The target is a bleomycin resistance protein from Acidobacteriota, and the binder is a nanobody. Residue numbers run sequentially along each chain as shown.

Target sequence: MKITSVVLPDGRASDTTKPMVAALHHVNVTVSTEEEAAAKNFYGSILGLHQVPKPAGSRQSGAWYQIGGNQLHLSVEDGVRASLSSRHICFSVSDLTEAENRFRDAGVEIVPDPRPIPGTRRFYVRDPGGNQLEIVQQT

Starting nanobody: QVQLQESGGGLVQPGGSLRLSCAASGTSFNLPYMGWYRQAPGKERELVASIFGRAIKNYAESVEGRFTISRDNVKNTLYLQMNSLKPEDTAMYYCRDSFSESWGQGTQVTVSS

The predicted pose of the binder on its target:
């Protein structure tokens, strides 16, 4: 039996089968000041993401990119050692072999999937800030 | 721990060439983002060139067109080809790995006229 209601403090019931989070809205990655130019090349050229304007009054540094119906925000933050972390974003790609070839042609190291999941093809790379990225074949 | 060892510095006449090498050792992991920095007497250390992977290269304006950064992943070695050297290129040159924030001890380049 699913739990389908919760009594709120005012006595109203809520539907607990509808998740509070509706969707992923955007993701943010940071790179240091010295890494910003390389990161813009990585996301804009190697990954081919389309850059979109940032809101008026936002910081001049960084960039915003469109990914389908969502966005990736590139911000500048010094003093972070992302390369020590397995925290990552996963991008779905239409052709994993083509993606792999593009990374190899750019000399970006491909890290093979250390824990294969049946039915899933993927690999890992790091961006210029050391942020780990998972690249998965769209099914 | 990443250890970096620079070599290839020396005394050269203006217009000459040098090739700097930086051998990386320590752990067996890839060093995806490396660079060359330089520091002249009385000056701050400045970025000369950087490379992410093999394809994403950046150069200081003062060296663009004269210097070429490259790497050999089999030898785990970073290079800086320095052509058309000028007296203002005189400095201690340092190799850096951005991800580990490791520095080499430096190699002196002196361009004497």
């Amino acid at each position: 039996m699913k739990i389908t209601s919760v009594v709120l403090p005012d006595g109203r019931a809520s539907d607990t089968t509808k998740p509070m989070v509706a969707a992923l809205h955007h993701v943010n990655v940071t790179v240091s000041t010295e890494e910003e130019a390389a990161a813009k090349n990585f996301y804009g050229s190697i990954l081919g993401l389309h850059q979109v304007p940032k809101p008026a009054g936002s910081r001049q540094s960084g960039a915003w990119y469109q990914i389908g119906g969502n966005q990736l925000h590139l911000s500048v933050e010094d003093g972070v050692r992302a390369s020590l972390s397995s925290r990552h974003i996963c991008f779905s790609v239409s052709d994993l072999t083509e993606a792999e070839n593009r990374f190899r042609d750019a000399g970006v190291e491909i890290v093979p999937d250390p824990r294969p999941i049946p039915g899933t093809r993927r690999f890992y790379v790091r961006d210029p800030g050391g942020n780990q990225l998972e690249i998965v074949q769209q099914t | 721990q990443v250890q970096l060892q620079e070599s290839g510095g020396g005394l050269v006449q203006p217009g000459g060439s040098l090739r700097l090498s930086c051998a990386a050792s320590g752990t067996s992991f890839n060093l995806p983002y490396m660079g060359w920095y330089r520091q002249a007497p009385g000056k701050e250390r400045e970025l000369v060139a950087s490379i992410f992977g093999r394809a994403i290269k950046n150069y200081a304006e003062s060296v663009e067109g004269r210097f070429t950064i490259s790497r050999d992943n089999v030898k785990n070695t970073l290079y800086l080809q320095m052509n058309s050297l000028k007296p203002e290129d005189t400095a201690m040159y340092y190799c850096r790995d951005s991800f580990s924030e490791s520095w080499g001890q430096g190699t002196q380049v002196t361009v004497s006229s």

All the structures and binding effects described here were computed by models, and none was measured in a laboratory.

## Step 1: Phe52 to Tyr with Phe99 to Tyr

Once Phe52 to Tyr and Phe99 to Tyr were both in place, the binder was predicted to hold the target about as well as before, so the starting design remained the incumbent. Phe52, in the second binding loop (CDR2), had rested against the target's Phe42, Asp127 and Pro128. Tyr52 kept those neighbors, added Val108 and Arg126, and made a side-chain hydrogen bond to the backbone of Arg126. In the third loop (CDR3), Tyr99 likewise gained a side-chain hydrogen bond, to the backbone of Asp127, and kept its own backbone hydrogen bond to Ser83. It gave up contact with Pro128 and Gly129, however, and the binder's Tyr33 also came away from Pro128. The new polar contacts were probably offset by these losses.

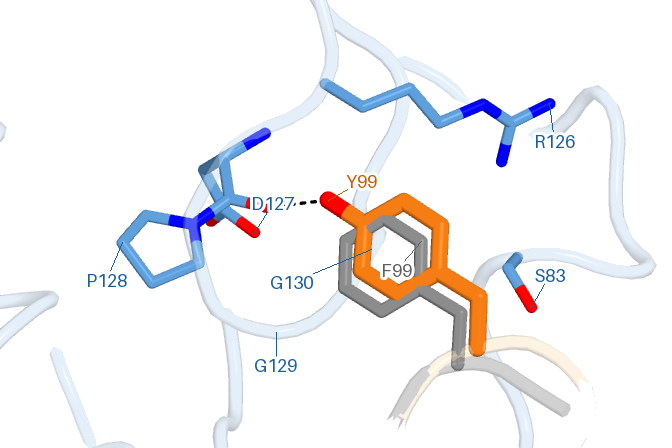
Phe99 to Tyr, with the old side chain in gray, the new one in orange, and target residues including Ser83, Arg126 and Asp127 in blue. Here and below, any dashes link polar atoms that lie close in one sampled model; a bond that most other predictions lack is treated as absent in the text.

## Step 2: Phe29 to Lys with Phe52 to Tyr

In terms of binding, the pair Phe29 to Lys and Phe52 to Tyr was predicted to be an improvement over the incumbent, and it was carried forward. Phe29, in the first loop (CDR1), had no steady contact with the target, and Lys29 did little more than brush Glu109. Tyr52 made the same wider set of contacts as in the previous step, including the hydrogen bond to the backbone of Arg126. There were costs: the binder's Asn30 lost its hydrogen bond to Glu109, and Phe99 lost Pro128. A positive lysine near a negative glutamate is reasonable chemistry, but the two replacements came together, so neither can be given the credit.

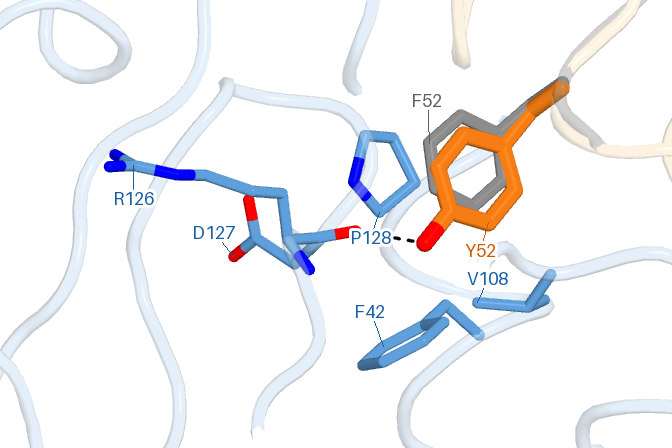
Phe52 to Tyr beside the target's Phe42, Val108, Arg126, Asp127 and Pro128.

## Step 3: Ser100 to Thr

For the Ser100 to Thr variant, the predicted strength of binding persisted, and the incumbent stayed as it was. Ser100 sits in CDR3, where its backbone hydrogen-bonded to the target's Arg81. Thr100 made the same bond. Because the contact belongs to the backbone, a slightly larger side chain that is still polar likely had little to change.

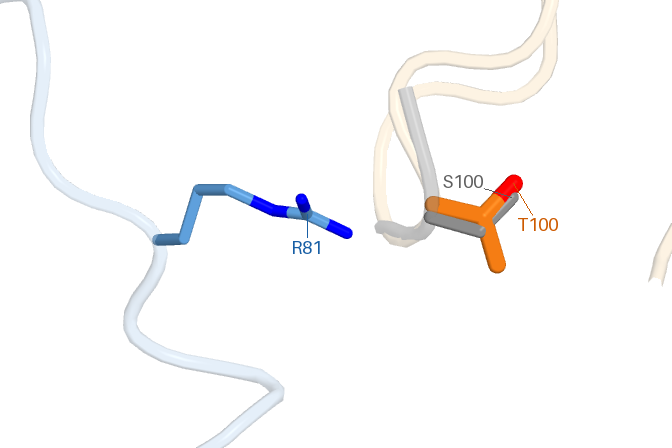
Ser100 to Thr near the target's Arg81.

## Step 4: Tyr33 to Met

The Tyr33 to Met replacement was predicted to enhance affinity for the target, and it became part of the incumbent. Tyr33, in CDR1, had hydrogen-bonded through its side chain to the backbone of Glu34 and rested against Glu35 and Pro128. Met33 gave up that hydrogen bond and settled against Glu35 and Ala38. Elsewhere in the binder, Leu47 came into contact with Glu34 and Asn58 with Ala37, while Tyr37 lost its hydrogen bond to Glu34. On balance polar contacts were exchanged for nonpolar ones, and the nonpolar methionine may simply suit the stretch around Ala38 better.

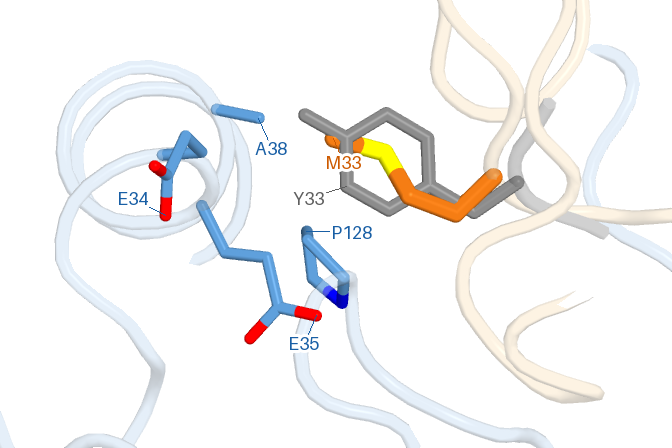
Tyr33 to Met beside the target's Glu34, Glu35, Ala38 and Pro128.

## Step 5: Tyr52 to Phe

Engineered into the incumbent, the Tyr52 to Phe replacement was predicted to preserve binding to the target, so Tyr52 was kept. This put back the residue found in the starting design. Phe52 lost the hydrogen bond to the backbone of Arg126 and the contacts with Val108 and Arg126, but stayed against Phe42, Asp127 and Pro128. At the same time, the binder's Tyr37 regained its hydrogen bond to Glu34, and Arg96 formed a salt bridge with the same residue. Those gains may have balanced the losses. The aromatic ring, common to both residues, appears to matter more here than the hydroxyl. The result also gives no support for crediting the gain of step 2 to Tyr52 alone.

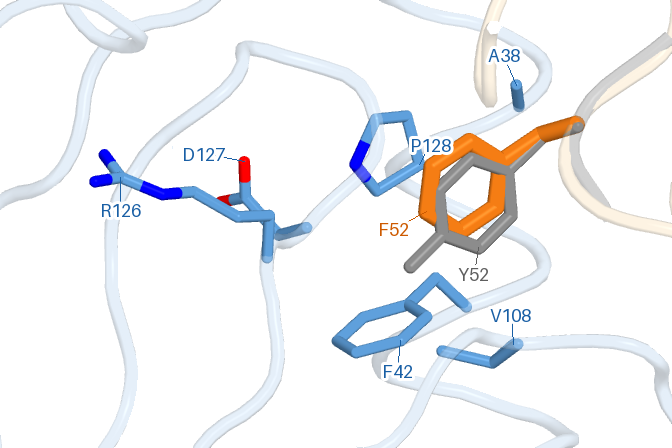
Tyr52 to Phe among target residues including Phe42, Val108, Arg126 and Pro128.

## Step 6: Pro32 to Leu with Ala55 to Val

Once Pro32 to Leu and Ala55 to Val were adopted, the binder was predicted to hold the target more tightly, and both were carried forward. In CDR1, Pro32 had only grazed Glu109, whereas Leu32 lay against Arg126. In CDR2, Ala55 had touched Ala106 and shared a backbone-to-backbone hydrogen bond with it. Val55 kept the touch, though the hydrogen bond was no longer seen. The binder's Tyr37 recovered its hydrogen bond to Glu34. Both new side chains are nonpolar and offer more surface than an alanine or a loosely placed proline, which may have helped, but their separate shares are unknown.

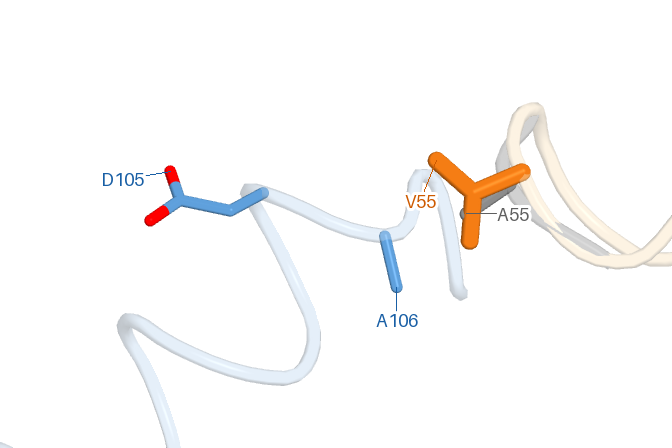
Ala55 to Val beside the target's Asp105 and Ala106.

## Step 7: Phe99 to Thr

In terms of binding, Phe99 to Thr was predicted to be a step backward from the incumbent, and it was dropped. Phe99 had rested against Ser83, Arg126 and Gly130 while its backbone hydrogen-bonded to Ser83. Thr99 kept no steady contact with the target at all. The neighboring Ser98 did gain a hydrogen bond to Glu35, and Met33 reached Ala38, but this was evidently not enough. Threonine is probably too small to cover the surface that the phenylalanine ring had covered.

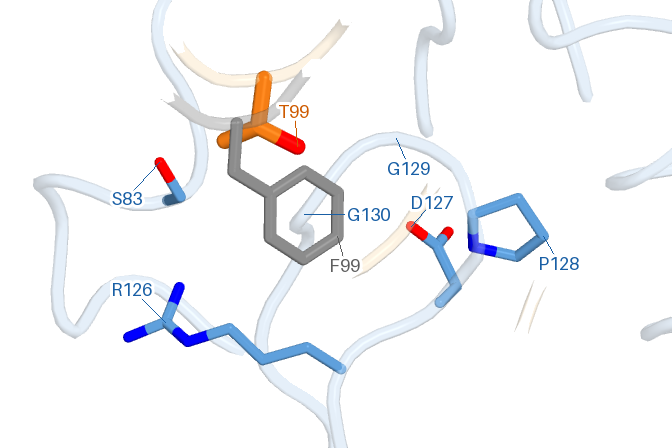
Phe99 to Thr near target residues including Ser83, Arg126 and Gly130.

## Step 8: Val55 to Ile

For the Val55 to Ile variant, the predicted strength of binding shrank, and Val55 was retained. Ile55 rested against Ala106 just as valine had, and Met33 even gained contact with Ala38. The contacts therefore do not explain the loss. One possibility is that the extra carbon of isoleucine is slightly too bulky for this spot.

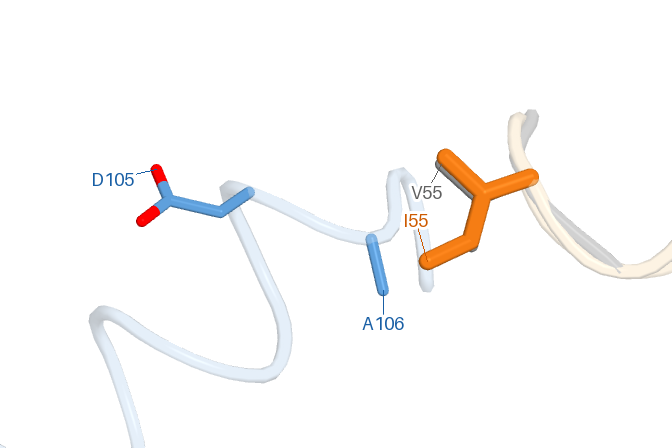
Val55 to Ile beside the target's Asp105 and Ala106.

## Step 9: Tyr52 to Asp

The Tyr52 to Asp replacement was predicted to reduce affinity for the target severely, and the incumbent stood. Tyr52 had been touching Phe42, Val108, Arg126, Asp127 and Pro128. With Asp52, the models gave no arrangement of the two proteins that could be trusted, so no new contacts can be described. Aspartate is small and charged and has no ring to offer Phe42 and Pro128, which is likely why it failed where phenylalanine had been tolerated.

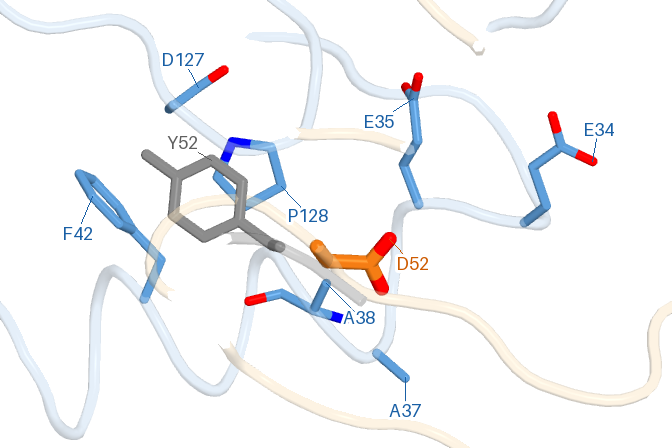
Tyr52 to Asp, with the variant laid onto the earlier design's pose, near target residues including Phe42, Asp127 and Pro128.

## Step 10: Gly53 to Asn with Arg54 to Ile

Engineered into the incumbent, Gly53 to Asn and Arg54 to Ile together were predicted to loosen binding to the target greatly, and neither was kept. Both sit in CDR2. Gly53 had only skimmed Ala106 and Gly107, while Asn53 made a side-chain hydrogen bond to the backbone of Gly107. Arg54 had paired backbone to backbone with Ala106 and rested against Gly107. Ile54 kept only the second of these contacts. Farther away, Phe99 lost its backbone hydrogen bond to Ser83 and its contact with Arg126. The new asparagine bond probably could not repay the polar contacts lost, but the pair does not show which replacement did the harm.

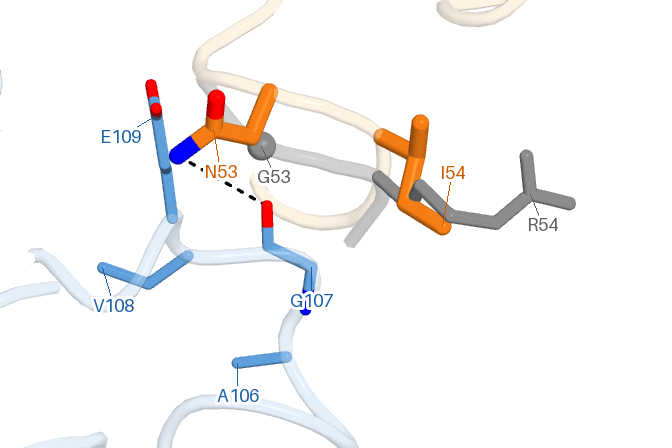
Gly53 to Asn and Arg54 to Ile beside the target's Ala106, Gly107, Val108 and Glu109.

## Step 11: Glu101 to Pro

Once Glu101 to Pro was introduced, the binder was predicted to hold the target far more loosely, and Glu101 was kept. This CDR3 residue had lain against the target's Arg81, and Pro101 made only slight contact there. Phe99 reached two new residues, Ala82 and Leu84, but lost its backbone hydrogen bond to Ser83. A negative glutamate suits a positive arginine, and proline, which has no charge, cannot replace that attraction.

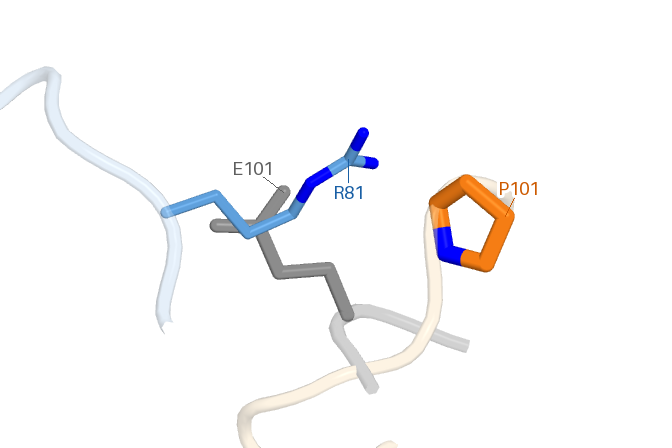
Glu101 to Pro near the target's Arg81, with the old binder laid onto the new pose.

## Step 12: Ser98 to Phe

In terms of binding, Ser98 to Phe was predicted to be an improvement over the incumbent, and it was carried forward. Ser98, in CDR3, had made only glancing contact with Glu35. Phe98 lay firmly against it, and the backbones of Phe99 and Ser100 both gained hydrogen bonds to Arg81. The larger side chain probably covers more of the target and may help to settle the loop.

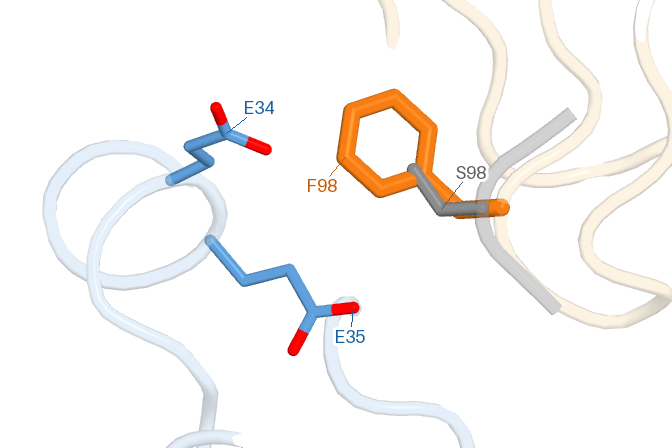
Ser98 to Phe beside the target's Glu34 and Glu35.

## Step 13: Phe98 to Arg

For the Phe98 to Arg variant, the predicted strength of binding shrank, and Phe98 stayed. Arg98 formed a salt bridge with Glu35 and also touched Ala82. In exchange, Met33 lost its contact with Glu35, Arg54 lost its side-chain hydrogen bond to the backbone of Arg104, and Phe99 lost its backbone hydrogen bond to Arg81. The opposite charges matched, but the new salt bridge apparently did not make up for what was lost around it.

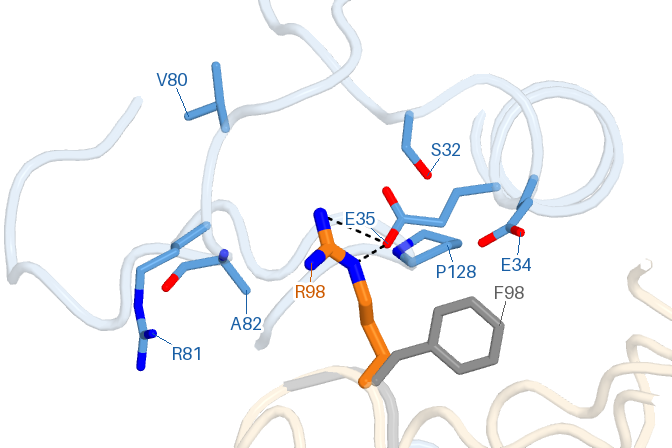
Phe98 to Arg near target residues including Glu34, Glu35, Arg81 and Ala82.

## Step 14: Leu32 to Val

The Leu32 to Val replacement was predicted to be neutral with respect to affinity for the target, and Leu32 was kept. Leu32 had rested against Arg126, whereas the shorter Val32 merely grazed Glu109. The contact with Arg126 therefore seems to contribute little by itself, and either nonpolar side chain appears acceptable here.

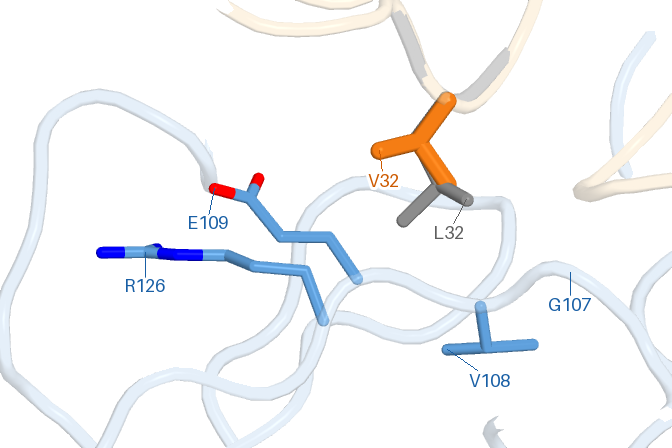
Leu32 to Val near the target's Gly107, Val108, Glu109 and Arg126.

## Step 15: Tyr52 to Leu

Engineered into the incumbent, the Tyr52 to Leu replacement was predicted to loosen binding to the target greatly, and Tyr52 remained. Again the models offered no reliable placement of the binder, so the new contacts are unknown. Leucine is nonpolar, as phenylalanine is, but it has no aromatic ring. That points to the ring, rather than to greasiness alone, as the feature needed here.

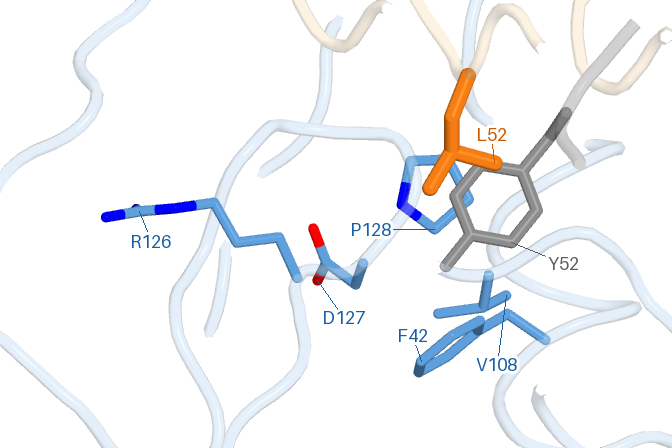
Tyr52 to Leu beside the target's Phe42, Val108, Arg126, Asp127 and Pro128.

## Step 16: Gly53 to Tyr

Once Gly53 to Tyr was introduced, the binder was predicted to hold the target far more loosely, and Gly53 was kept. Glycine had only skimmed Ala106 and Gly107, and the tyrosine variant gave no dependable pose. A large side chain probably does not fit where the loop runs so close to the target.

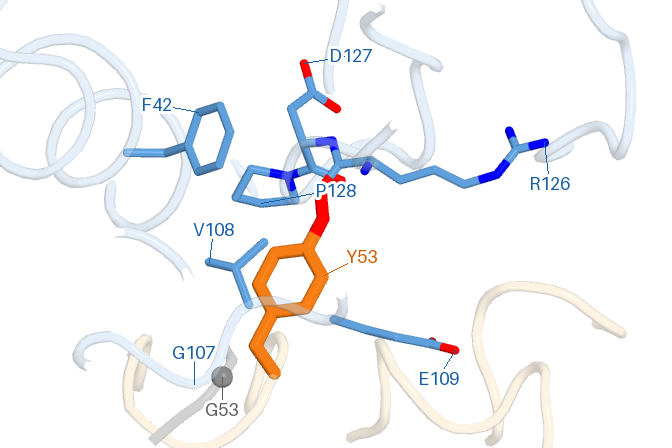
Gly53 to Tyr near target residues including Gly107, Val108, Glu109 and Arg126.

## The best design and what the target wants

The best design was the incumbent left by step 12. It carries Lys29, Leu32, Met33, Tyr52, Val55 and Phe98, and was predicted to bind far better than the starting nanobody.

Final design: QVQLQESGGGLVQPGGSLRLSCAASGTSKNLLMMGWYRQAPGKERELVASIYGRVIKNYAESVEGRFTISRDNVKNTLYLQMNSLKPEDTAMYYCRDFFSESWGQGTQVTVSS

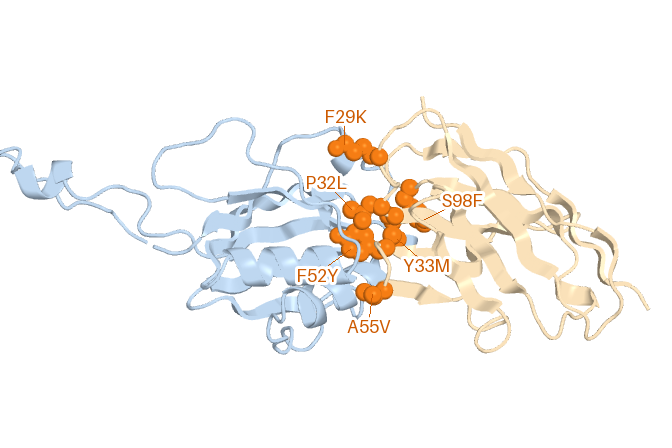
The whole complex, with the target in pale blue, the binder in pale orange, and the side chains that differ from the start as orange spheres.

The predictions favor an aromatic residue at binder position 52, against the target's Phe42 and Pro128. Tyrosine and phenylalanine were about equal there, while aspartate and leucine failed badly. Position 99 also favors an aromatic: threonine was worse, and tyrosine was tried only alongside another replacement, without net effect. At position 98, phenylalanine was preferred to both serine and arginine, even though arginine could pair with Glu35.

Charge seems to matter at the edges. Glu101 should stay opposite the target's Arg81. Arg96, which forms a salt bridge with Glu34, is worth keeping, though it was never varied.

In CDR2, position 53 is best left as glycine, since tyrosine was far worse there. Arg54 is also best kept, although its one replacement came together with a change at 53. Valine is favored over isoleucine at 55, but its advantage over alanine was never isolated. Ile56, nestled against Ala38, Asn41, Phe42 and Ile46, was not tested.

In CDR1, methionine was preferred to tyrosine at 33, and leucine and valine were equivalent at 32. The value of Lys29 remains uncertain. What the predictions most clearly warn against is removing the ring at 52, crowding 53, or losing the negative charge at 101.